# Computed substitutions in a nanobody against *Photobacterium damselae* YfkN

## Sequences and site

The target was the trifunctional nucleotide phosphoesterase protein YfkN from *Photobacterium damselae*, possibly one domain of it.

Target sequence: MGLDGMALGNHEFDLSNKKLNQFINSVNFPILAANVDVSQDLDLKDQKNLHPFRVFAFDGNKKTVVTDLNHLPKDKNLVAVFGLALDDMPNIAPHTGKVKFDNMVKSAQATVDYLQSKGVDNIIALTHIGNSVDLNLASKVNGIDLIVGGH

Starting nanobody sequence: QVQLVESGGGLVQAGGSLRLSCAASERISDFKTMGWFRQAPGKEREFVAAIRWNGDSTDYADSVKGRFTISRDNNKNTISLQMNSLKPEDTAVYYCAASTFPVRFEDEEYFPHWGQGTQVTVSS

Predicted complex (target, then binder):
């Protein structure tokens, strides 16, 4: 048992947004992307398993999703996980369609600031980005406790 | 700090109309999504309508589609909710909300900024 979630990498856009939508519907974990706007893409605009972040509460090995950030569980360890896609994705992936990718640093900082304002201090960023981009993100964003990258 | 201030609430007869307005202390173009939520007495807060900066896209709860229209005015730095054909079940406190996240839907946890609410009462 661990933190469940997946960020969007360039390979998620290898086929079509219709296929990506089918994939997101098929998994039992959230797809996390704080900087990805699917609202103009006909295949993805109604996707309900795409979220900017998720907050998890741990009681030993038991994990639950926290959706009421105004009434955080007091006796559990809270961890927020948010995702980021590369904001240059349309230039490196073949099939982004009408999906828009916002600035990674600005989006990450806004996400961290919000989570901290709610009292969630253990914050993990998920990326599918190379080490040099992860290091740049770490240097420019205050409040990320861990960056989990894929390459 | 972002401040959102609602106005335009009040008492109206069923079948009537109201227009709510929400003024923002920041430029509304800095938000990806703005919208309206409402909370009736004894019920949980629920999504009403949202407008996205990108593409002028709008979303509505099924219960208000065709009756309510969300709009924005960048010059006045406001969003508005035109509410027509009001029903007693539309009685609620209406909240303006804003998000820097490009969310489409009604999950309140993704809206960092909220107004104080304005009361709408629809009498029979």
């Amino acid at each position: 048992m661990g933190l469940d979630g997946m960020a969007l990498g360039n390979h998620e856009f290898d086929l079509s947004n219709k296929k990506l939508n089918q994939f997101i519907n098929s998994v039992n974990f959230p797809i996390l992307a704080a900087n990805v706007d699917v609202s103009q893409d006909l295949d993805l605009k109604d996707q309900k398993n795409l979220h900017p972040f998720r907050v998890f509460a741990f009681d030993g090995n038991k994990k639950t999703v926290v959706t009421d950030l105004n009434h955080l569980p007091k006796d559990k360890n809270l961890v927020a996980v948010f995702g980021l896609a590369l904001d240059d994705m349309p230039n490196i992936a073949p099939h982004t369609g009408k999906v828009k990718f916002d600035n990674m640093v600005k989006s990450a900082q806004a996400t961290v600031d919000y989570l901290q304002s709610k009292g969630v201090d253990n914050i993990i960023a998920l990326t599918h980005i190379g080490n040099s981009v992860d290091l740049n993100l770490a240097s420019k964003v205050n409040g990320i406790d861990l960056i989990v990258g894929g390459h | 700090q972002v401040q959102l201030v609602e106005s335009g609430g009040g008492l109206v007869q069923a079948g009537g109309s109201l227009r709510l307005s929400c003024a923002a202390s920041e430029r509304i173009s800095d938000f990806k999504t703005m919208g309206w939520f409402r909370q009736a007495p004894g019920k949980e807060r629920e999504f009403v309508a949202a407008i996205r900066w990108n593409g002028d896209s709008t979303d509505y709860a099924d219960s208000v589609k065709g009756r309510f229209t969300i709009s924005r005015d960048n010059n006045k730095n406001t969003i508005s909710l035109q509410m027509n054909s009001l029903k007693p079940e539309d009685t609620a406190v209406y909240y303006c909300a804003a998000s820097t996240f490009p969310v489409r839907f009604e999950d309140e946890e993704y809206f960092p900024h909220w107004g104080q609410g304005t009361q709408v009462t629809v009498s029979s």

All structures and binding outcomes described here were computed, not measured in a laboratory. Residues are numbered sequentially along each chain, not by an antibody numbering scheme.

The modelled site on the target combined a helical face (Ser107, Ala110, Thr111, Tyr114), a strand segment (Phe53, Arg54) and surrounding loops, including Ala34 to Gln40, Gln47 to Pro52, and Asp102. It therefore offered small nonpolar patches, aromatic rings and charges of both signs.

The third binder loop (CDR3) made most of the contacts. Binder Phe101 packed on target Pro52, Phe53, Thr111 and Tyr114, while binder Pro102 lay against Val36 and Asp37. Binder Tyr110 packed on His51, Pro52 and Phe53 and hydrogen-bonded to His51, Arg54 and the backbone of Phe53. Binder Glu109 formed a salt bridge with target Arg54. From CDR1, binder Lys32 paired with target Asp102. From CDR2, binder Arg52 packed on Ser39, and the backbone of binder Asn54 hydrogen-bonded to Gln40.

Each design was compared with the reference, meaning the best design so far. The starting nanobody was the first reference.

## p.Pro112Gln

Binder Pro112, late in CDR3, packed on target Tyr114. The substitution replaced a compact, nonpolar ring with a longer polar side chain.

The resulting binder was predicted to be on par with the reference, which was retained. Gln112 still packed on target Tyr114, and keeping that contact probably explains the small effect.

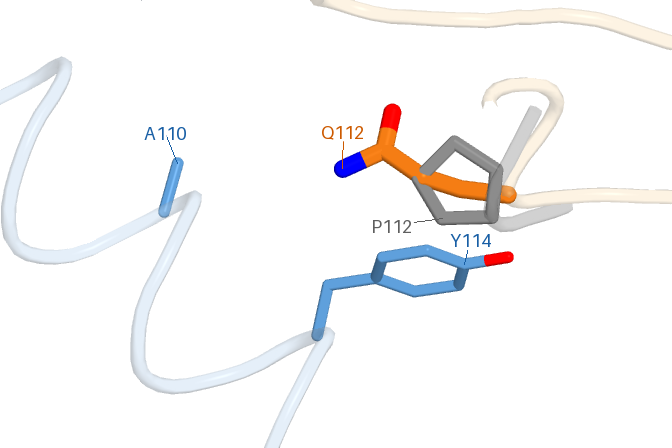
Close-up of p.Pro112Gln with target Ala110 and Tyr114; the old side chain is gray, the new one orange and the target's residues blue. In every panel, a dashed line is a polar contact in that particular model; only those that persist from model to model count as bonds in the text.

## p.Lys32Gln + p.Glu108Tyr

Binder Lys32 in CDR1 held a salt bridge with target Asp102. Binder Glu108 in CDR3 had no steady contact with the target. This design removed a charge at each position, adding an aromatic ring at the second.

In a word, the prediction was worse, and the starting design remained the reference. The model gave no reliable placement for either new side chain. Neutral Gln32 could not have kept the salt bridge, a plausible cause of the decline, but the two substitutions were not separated.

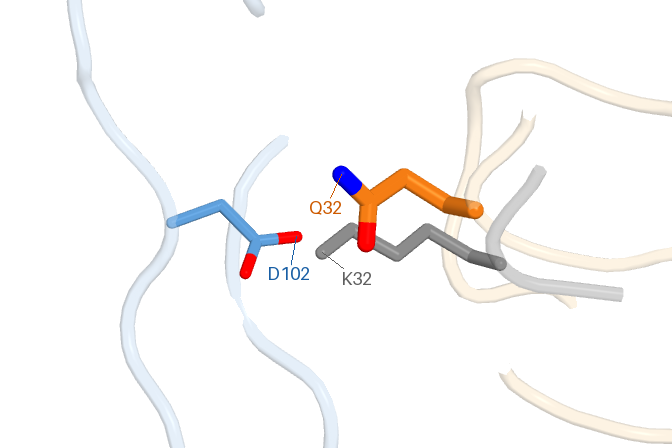
Close-up of p.Lys32Gln with target Asp102.

## p.Lys32Arg

Here binder Lys32 was changed alone, to another positively charged residue. The salt bridge with target Asp102 was again the contact at stake.

The substitution was predicted to leave the binder's hold on the target as it was, and the reference did not change. Arg32 kept the salt bridge and also packed on Asp102, though it sat near the like charge of target Lys106. Retention of the positive charge likely accounts for the similar result.

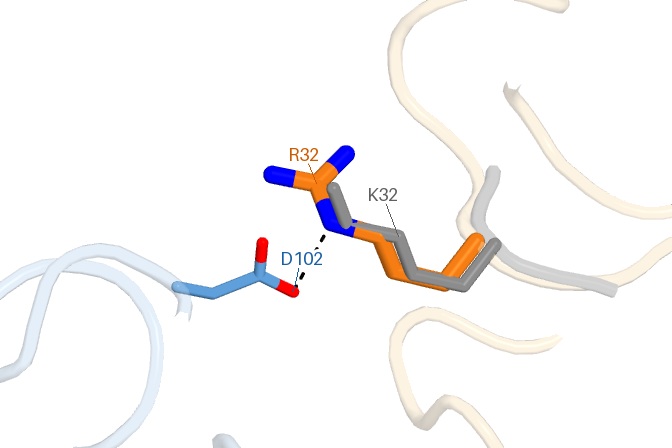
Close-up of p.Lys32Arg with target Asp102.

## p.Tyr110Trp

Binder Tyr110 combined packing on target His51, Pro52 and Phe53 with hydrogen bonds to His51, Arg54 and the Phe53 backbone. Tryptophan is also aromatic, but bulkier and without the hydroxyl group.

The predicted binding affinity declined greatly, so the substitution was not carried forward. Trp110 had no dependable modelled position, leaving its contacts unknown. Its larger size and lost hydroxyl may both have mattered.

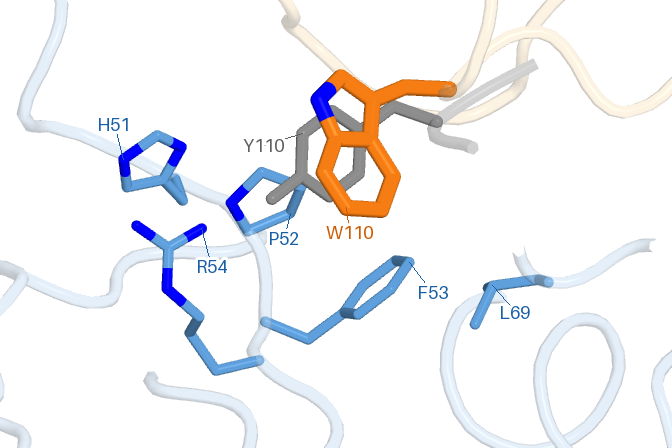
Close-up of p.Tyr110Trp with target His51, Pro52, Phe53, Arg54 and Leu69.

## p.Phe101Glu

Binder Phe101, near the start of CDR3, packed on target Pro52, Phe53, Thr111 and Tyr114. This design put a negatively charged side chain in place of the aromatic ring.

It was predicted to rank far below the reference as a binder, and the starting design was kept. No trustworthy contacts could be assigned to Glu101. A charge was probably a poor substitute for a nonpolar side chain in this largely packed setting.

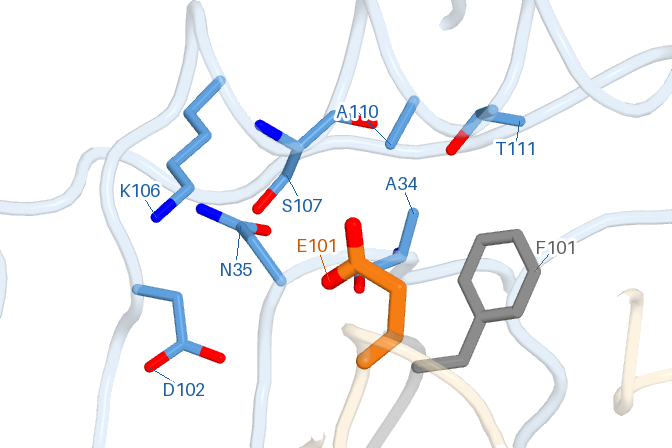
Close-up of p.Phe101Glu, laid onto the earlier design's pose, with target Ala34, Asn35, Asp102, Lys106, Ser107, Ala110 and Thr111.

## p.Arg104Lys

Binder Arg104 in CDR3 made only marginal contact with target Lys45 and Asp46. Lysine preserved its positive charge and much of its length.

By prediction, the substitution was neutral for binding the target, and the reference stood. Lys104 made similarly light contact with Lys45, Asp46 and Gln47, while binder Tyr110 lost its hydrogen bond to target His51. The similar charge and reach of the two residues fit the unchanged outcome.

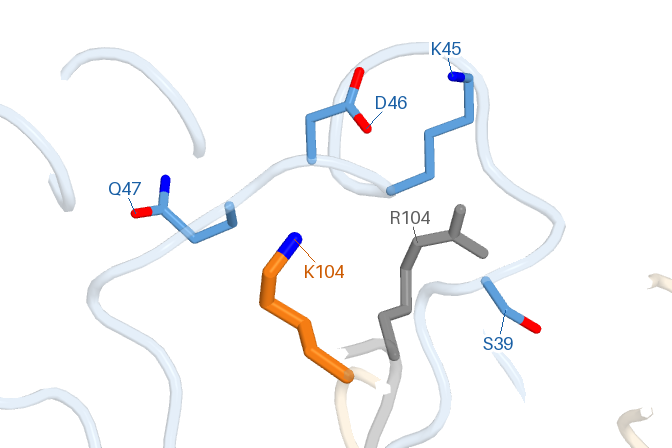
Close-up of p.Arg104Lys with target Ser39, Lys45, Asp46 and Gln47.

## p.Pro102Lys

Binder Pro102 packed on target Val36 and Asp37. The substitution exchanged its compact ring for a long, flexible, positively charged chain.

The new binder was predicted to be looser than the reference, and Pro102 was retained. The placement of Lys102 was too uncertain to interpret. The proximity of target Asp37 evidently did not make a positive charge sufficient here; loss of proline's compact shape is one possible reason.

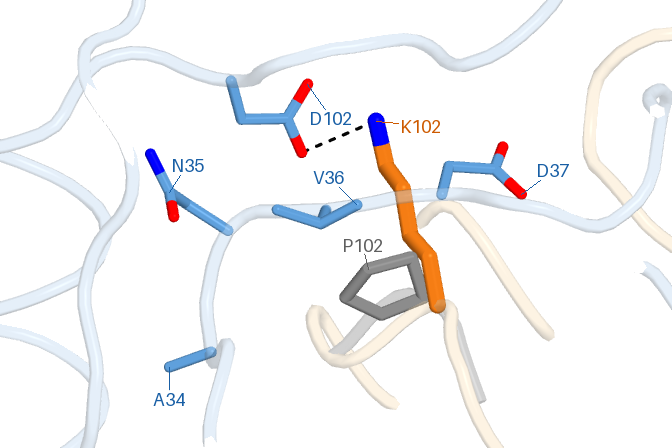
Close-up of p.Pro102Lys with target Ala34, Asn35, Val36, Asp37 and Asp102.

## p.Pro102Leu

The same binder proline was next replaced by leucine, which is nonpolar but larger and more flexible. The contacts at stake were again those with target Val36 and Asp37.

In a word, the prediction was worse, and the reference was unchanged. Leu102 likewise lacked a firmly modelled position. Nonpolar character alone was apparently not enough, consistent with a need for proline's compact, rigid shape.

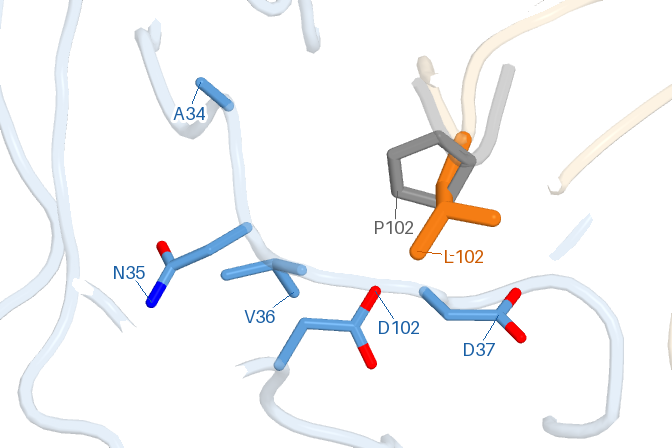
Close-up of p.Pro102Leu with target Ala34, Asn35, Val36, Asp37 and Asp102.

## p.Glu106Tyr + p.Glu109Tyr

Binder Glu106 brushed against target Lys48. Binder Glu109 formed a salt bridge with Arg54 and packed on Thr67, while its backbone hydrogen-bonded to Tyr114. Both acidic side chains were replaced by aromatic ones.

This pair was predicted to leave the hold on the target as it was, and neither substitution was carried forward. Tyr106 made no steady contact. Tyr109 packed on target Phe53, Thr67 and Leu69, its side chain hydrogen-bonded to the Val66 backbone, and its own backbone kept the bond to Tyr114. Binder Phe105 also gained packing on Asp46 and Lys48. These new contacts may have offset the lost salt bridge, although the design did not isolate either substitution.

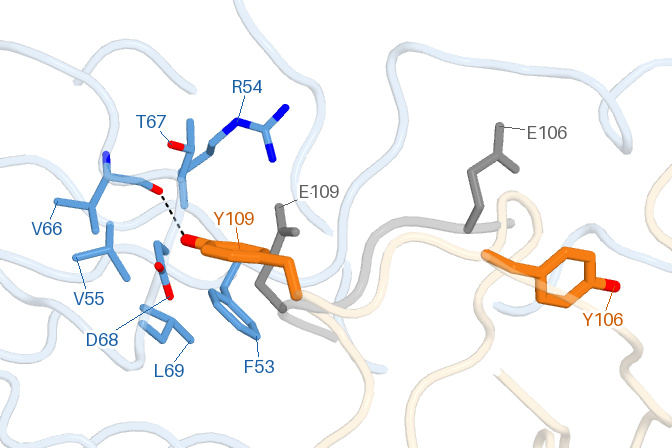
Close-up of p.Glu106Tyr + p.Glu109Tyr with target Phe53, Arg54, Val55, Val66, Thr67, Asp68 and Leu69.

## p.Phe101Thr

This design returned to binder Phe101 and its packing on target Pro52, Phe53, Thr111 and Tyr114. Threonine is much smaller than phenylalanine and carries a polar hydroxyl group.

The predicted binding affinity declined, and Phe101 remained in the reference. No settled contacts were modelled for Thr101. The short side chain probably supplied too little nonpolar surface.

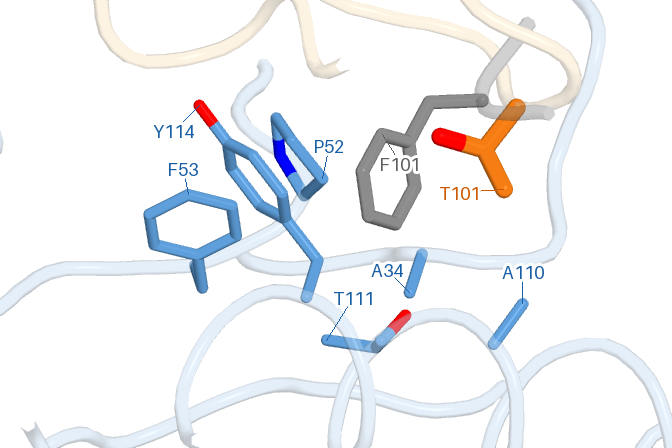
Close-up of p.Phe101Thr with target Ala34, Pro52, Phe53, Ala110, Thr111 and Tyr114.

## p.Phe101Leu

Leucine was then placed at the same binder position. It is nonpolar like phenylalanine, but smaller and without an aromatic ring.

The design was predicted to rank above the reference as a binder and became the new reference, carrying Leu101 forward. Leu101 packed on target Ala34 and Ser107 instead of the earlier group. Binder Arg52 gained a salt bridge with and packing on Asp37, plus a hydrogen bond to Ser39, while binder Val103 lost its packing on Pro52. A smaller nonpolar side chain may have suited the site better, with the Arg52 contacts contributing.

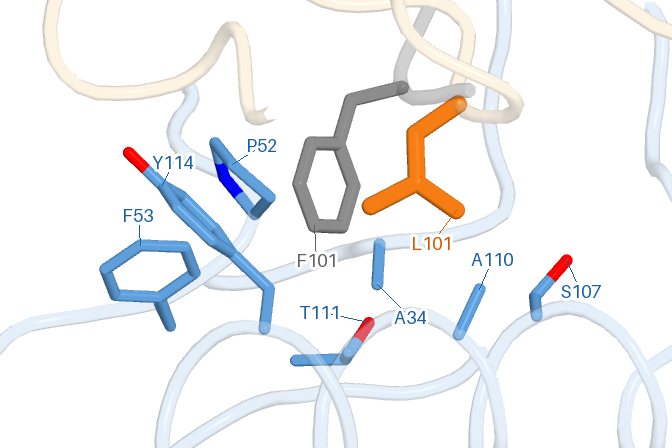
Close-up of p.Phe101Leu with target Ala34, Pro52, Phe53, Ser107, Ala110, Thr111 and Tyr114.

## p.Arg52Thr + p.Phe111Gly

In the Leu101 reference, binder Arg52 paired with and packed on target Asp37 and hydrogen-bonded to Ser39. Binder Phe111 made slight contact with Tyr114. This design shortened the first side chain, removing its charge, and eliminated the second.

By prediction, the pair was a clear loser for binding the target, far worse than the reference, which was kept. Neither altered residue had a reliable modelled placement. Thr52 could not have supplied the charge for the Asp37 salt bridge, but the share due to each substitution remained unknown.

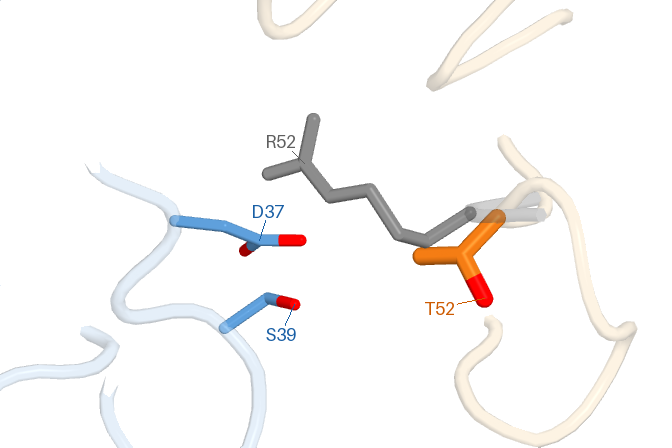
Close-up of p.Arg52Thr, laid onto the earlier design's pose, with target Asp37 and Ser39.

## p.Tyr110Met

Binder Tyr110 still packed on target His51, Pro52 and Phe53 in this reference, with hydrogen bonds to His51 and the Phe53 backbone. Methionine offered a flexible nonpolar chain without a ring or hydroxyl.

The binder was predicted to be much looser than the reference, and Tyr110 was retained. The model did not settle on a position for Met110. Loss of the hydroxyl's hydrogen-bonding ability is a plausible contributor, as it was for tryptophan.

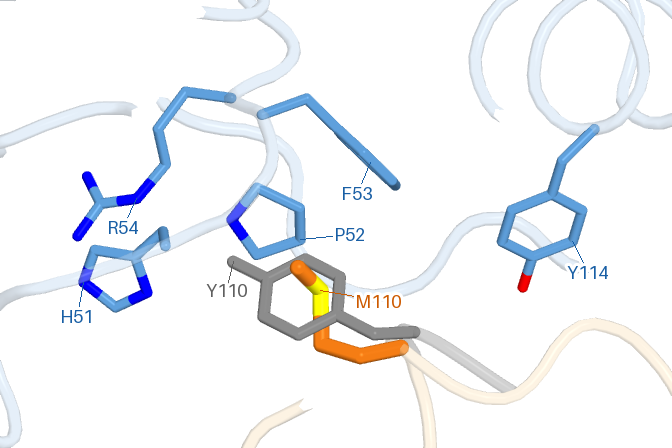
Close-up of p.Tyr110Met, laid onto the earlier design's pose, with target His51, Pro52, Phe53, Arg54 and Tyr114.

## p.Thr100Arg

Binder Thr100, next to Leu101, only grazed target Ala110. The substitution introduced a much longer, positively charged side chain.

In a word, the prediction was better, and by a large margin. Arg100 joined Leu101 in the new reference. It packed on target Ala110, probably because of its greater reach. That single listed contact does not fully explain the size of the gain, and no salt bridge was seen.

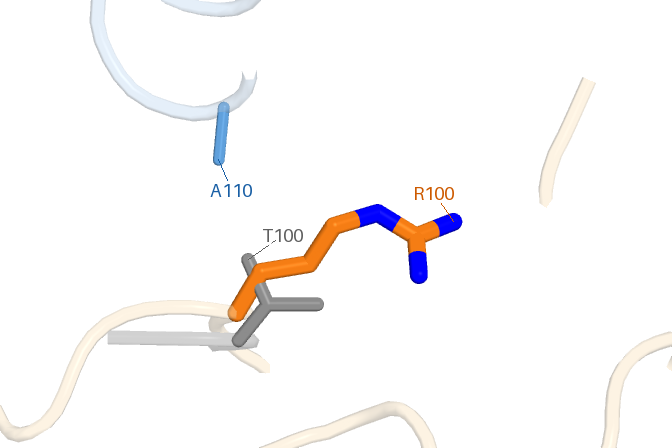
Close-up of p.Thr100Arg with target Ala110.

## p.Gly55Ser + p.Ser57Val

Both positions lay in CDR2. Binder Gly55 had no steady target contact, while binder Ser57 hydrogen-bonded to target Ser39. The first substitution added a small polar side chain; the second exchanged a polar side chain for a branched nonpolar one.

Together they were predicted to leave the binder's hold on the target tighter, and both were carried into the new reference. Ser55 packed on target Gln40, and Val57 packed on Ser39 and Gln40. The added packing may have outweighed the lost hydrogen bond, but the contribution of each substitution was not resolved.

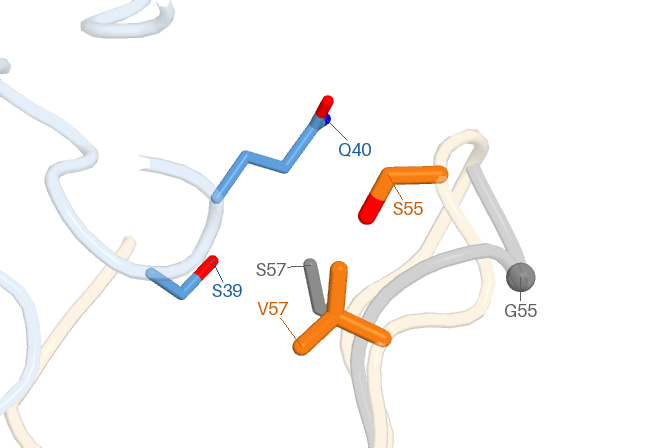
Close-up of p.Gly55Ser + p.Ser57Val with target Ser39 and Gln40.

## p.Pro102Gly

In the updated reference, binder Pro102 packed on target Asn35, Val36 and Asp37. Glycine removed its side-chain ring and allowed the backbone more freedom.

The predicted binding affinity declined greatly, and Pro102 was kept. Gly102 made only faint contact with Val36 and Asp37. Binder Leu101 lost packing on Ala34 and Thr111, despite a new salt bridge between binder Glu106 and target Lys48. Loss of proline's packing surface and rigidity likely contributed.

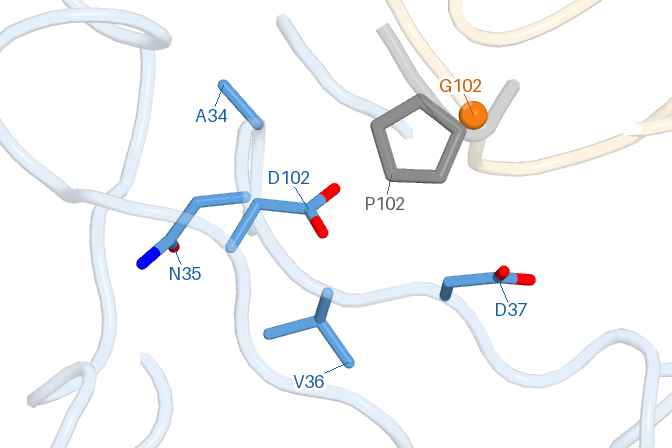
Close-up of p.Pro102Gly with target Ala34, Asn35, Val36, Asp37 and Asp102.

## p.Arg104Tyr

Binder Arg104 now packed on target Lys48 despite the nearby like charge. Tyrosine replaced its long, charged chain with an aromatic ring.

The design was predicted to rank far below the reference as a binder, and Arg104 was retained. The modelled pose shifted. Tyr104 made only light contact with target Lys45, Gln47 and Lys48, while packing was lost from binder Val57 to Ser39, Leu101 to Thr111, and Tyr110 to His51. The ring's different shape may have disturbed the fit; removing the like charge evidently brought no net benefit.

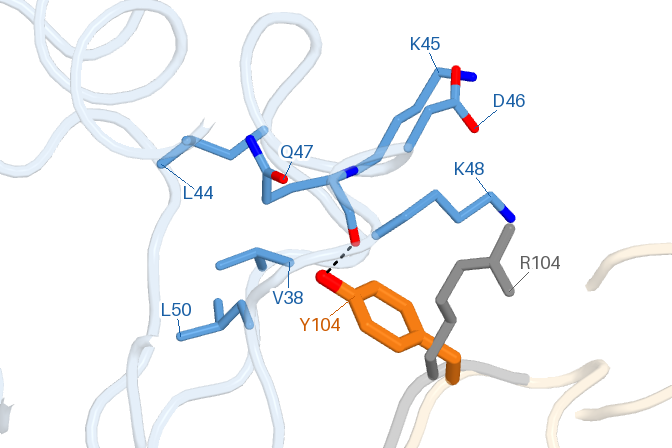
Close-up of p.Arg104Tyr with target Val38, Leu44, Lys45, Asp46, Gln47, Lys48 and Leu50.

## Final design

The best design carried p.Gly55Ser + p.Ser57Val + p.Thr100Arg + p.Phe101Leu and was predicted to be a far better binder than the starting nanobody.

Final nanobody sequence: QVQLVESGGGLVQAGGSLRLSCAASERISDFKTMGWFRQAPGKEREFVAAIRWNSDVTDYADSVKGRFTISRDNNKNTISLQMNSLKPEDTAVYYCAASRLPVRFEDEEYFPHWGQGTQVTVSS

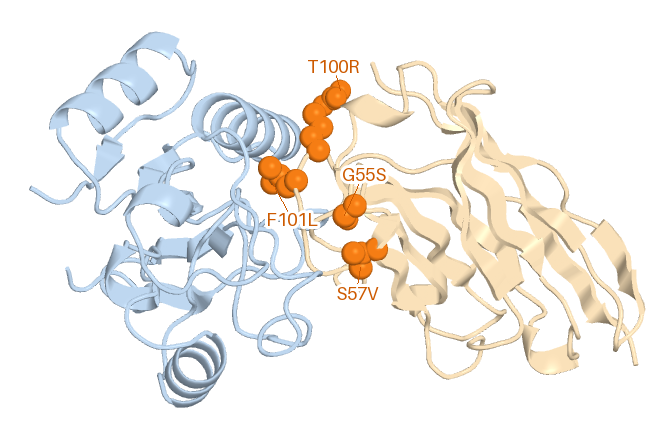
The whole final complex, with the target pale blue, the binder pale orange and the side chains that differ from the start shown as orange spheres.

## What this target wants from a binder

The predictions favored a CDR3 with a different role at each position. Binder position 101 needed a mid-sized nonpolar side chain: leucine surpassed phenylalanine, while threonine and glutamate did worse. Position 102 favored proline beside target Asn35, Val36 and Asp37; lysine, leucine and glycine all weakened predicted binding. Position 110 favored tyrosine, which combined packing with hydrogen bonds near target His51 to Arg54. Neither tryptophan nor methionine replaced it successfully. At position 100, a long arginine reaching target Ala110 was strongly favored over threonine.

Charge mattered most clearly where it had a partner. At binder position 32, lysine and arginine both served opposite target Asp102; a neutral residue looked unfavorable, though glutamine was tried only alongside another substitution. Arg52 opposite Asp37 also appeared valuable, with the same reservation. Position 104 tolerated lysine or arginine but not tyrosine, even though target lysines were nearby.

In CDR2, Ser55 and Val57 were favored as a pair against target Ser39 and Gln40, without showing which mattered more. Binder position 112 tolerated proline or glutamine against Tyr114, and the paired tyrosines at 106 and 109 were also tolerated. For further designs, the predictions favor preserving Pro102 and Tyr110, keeping positive charge at 32, and avoiding polar or charged replacements at 101.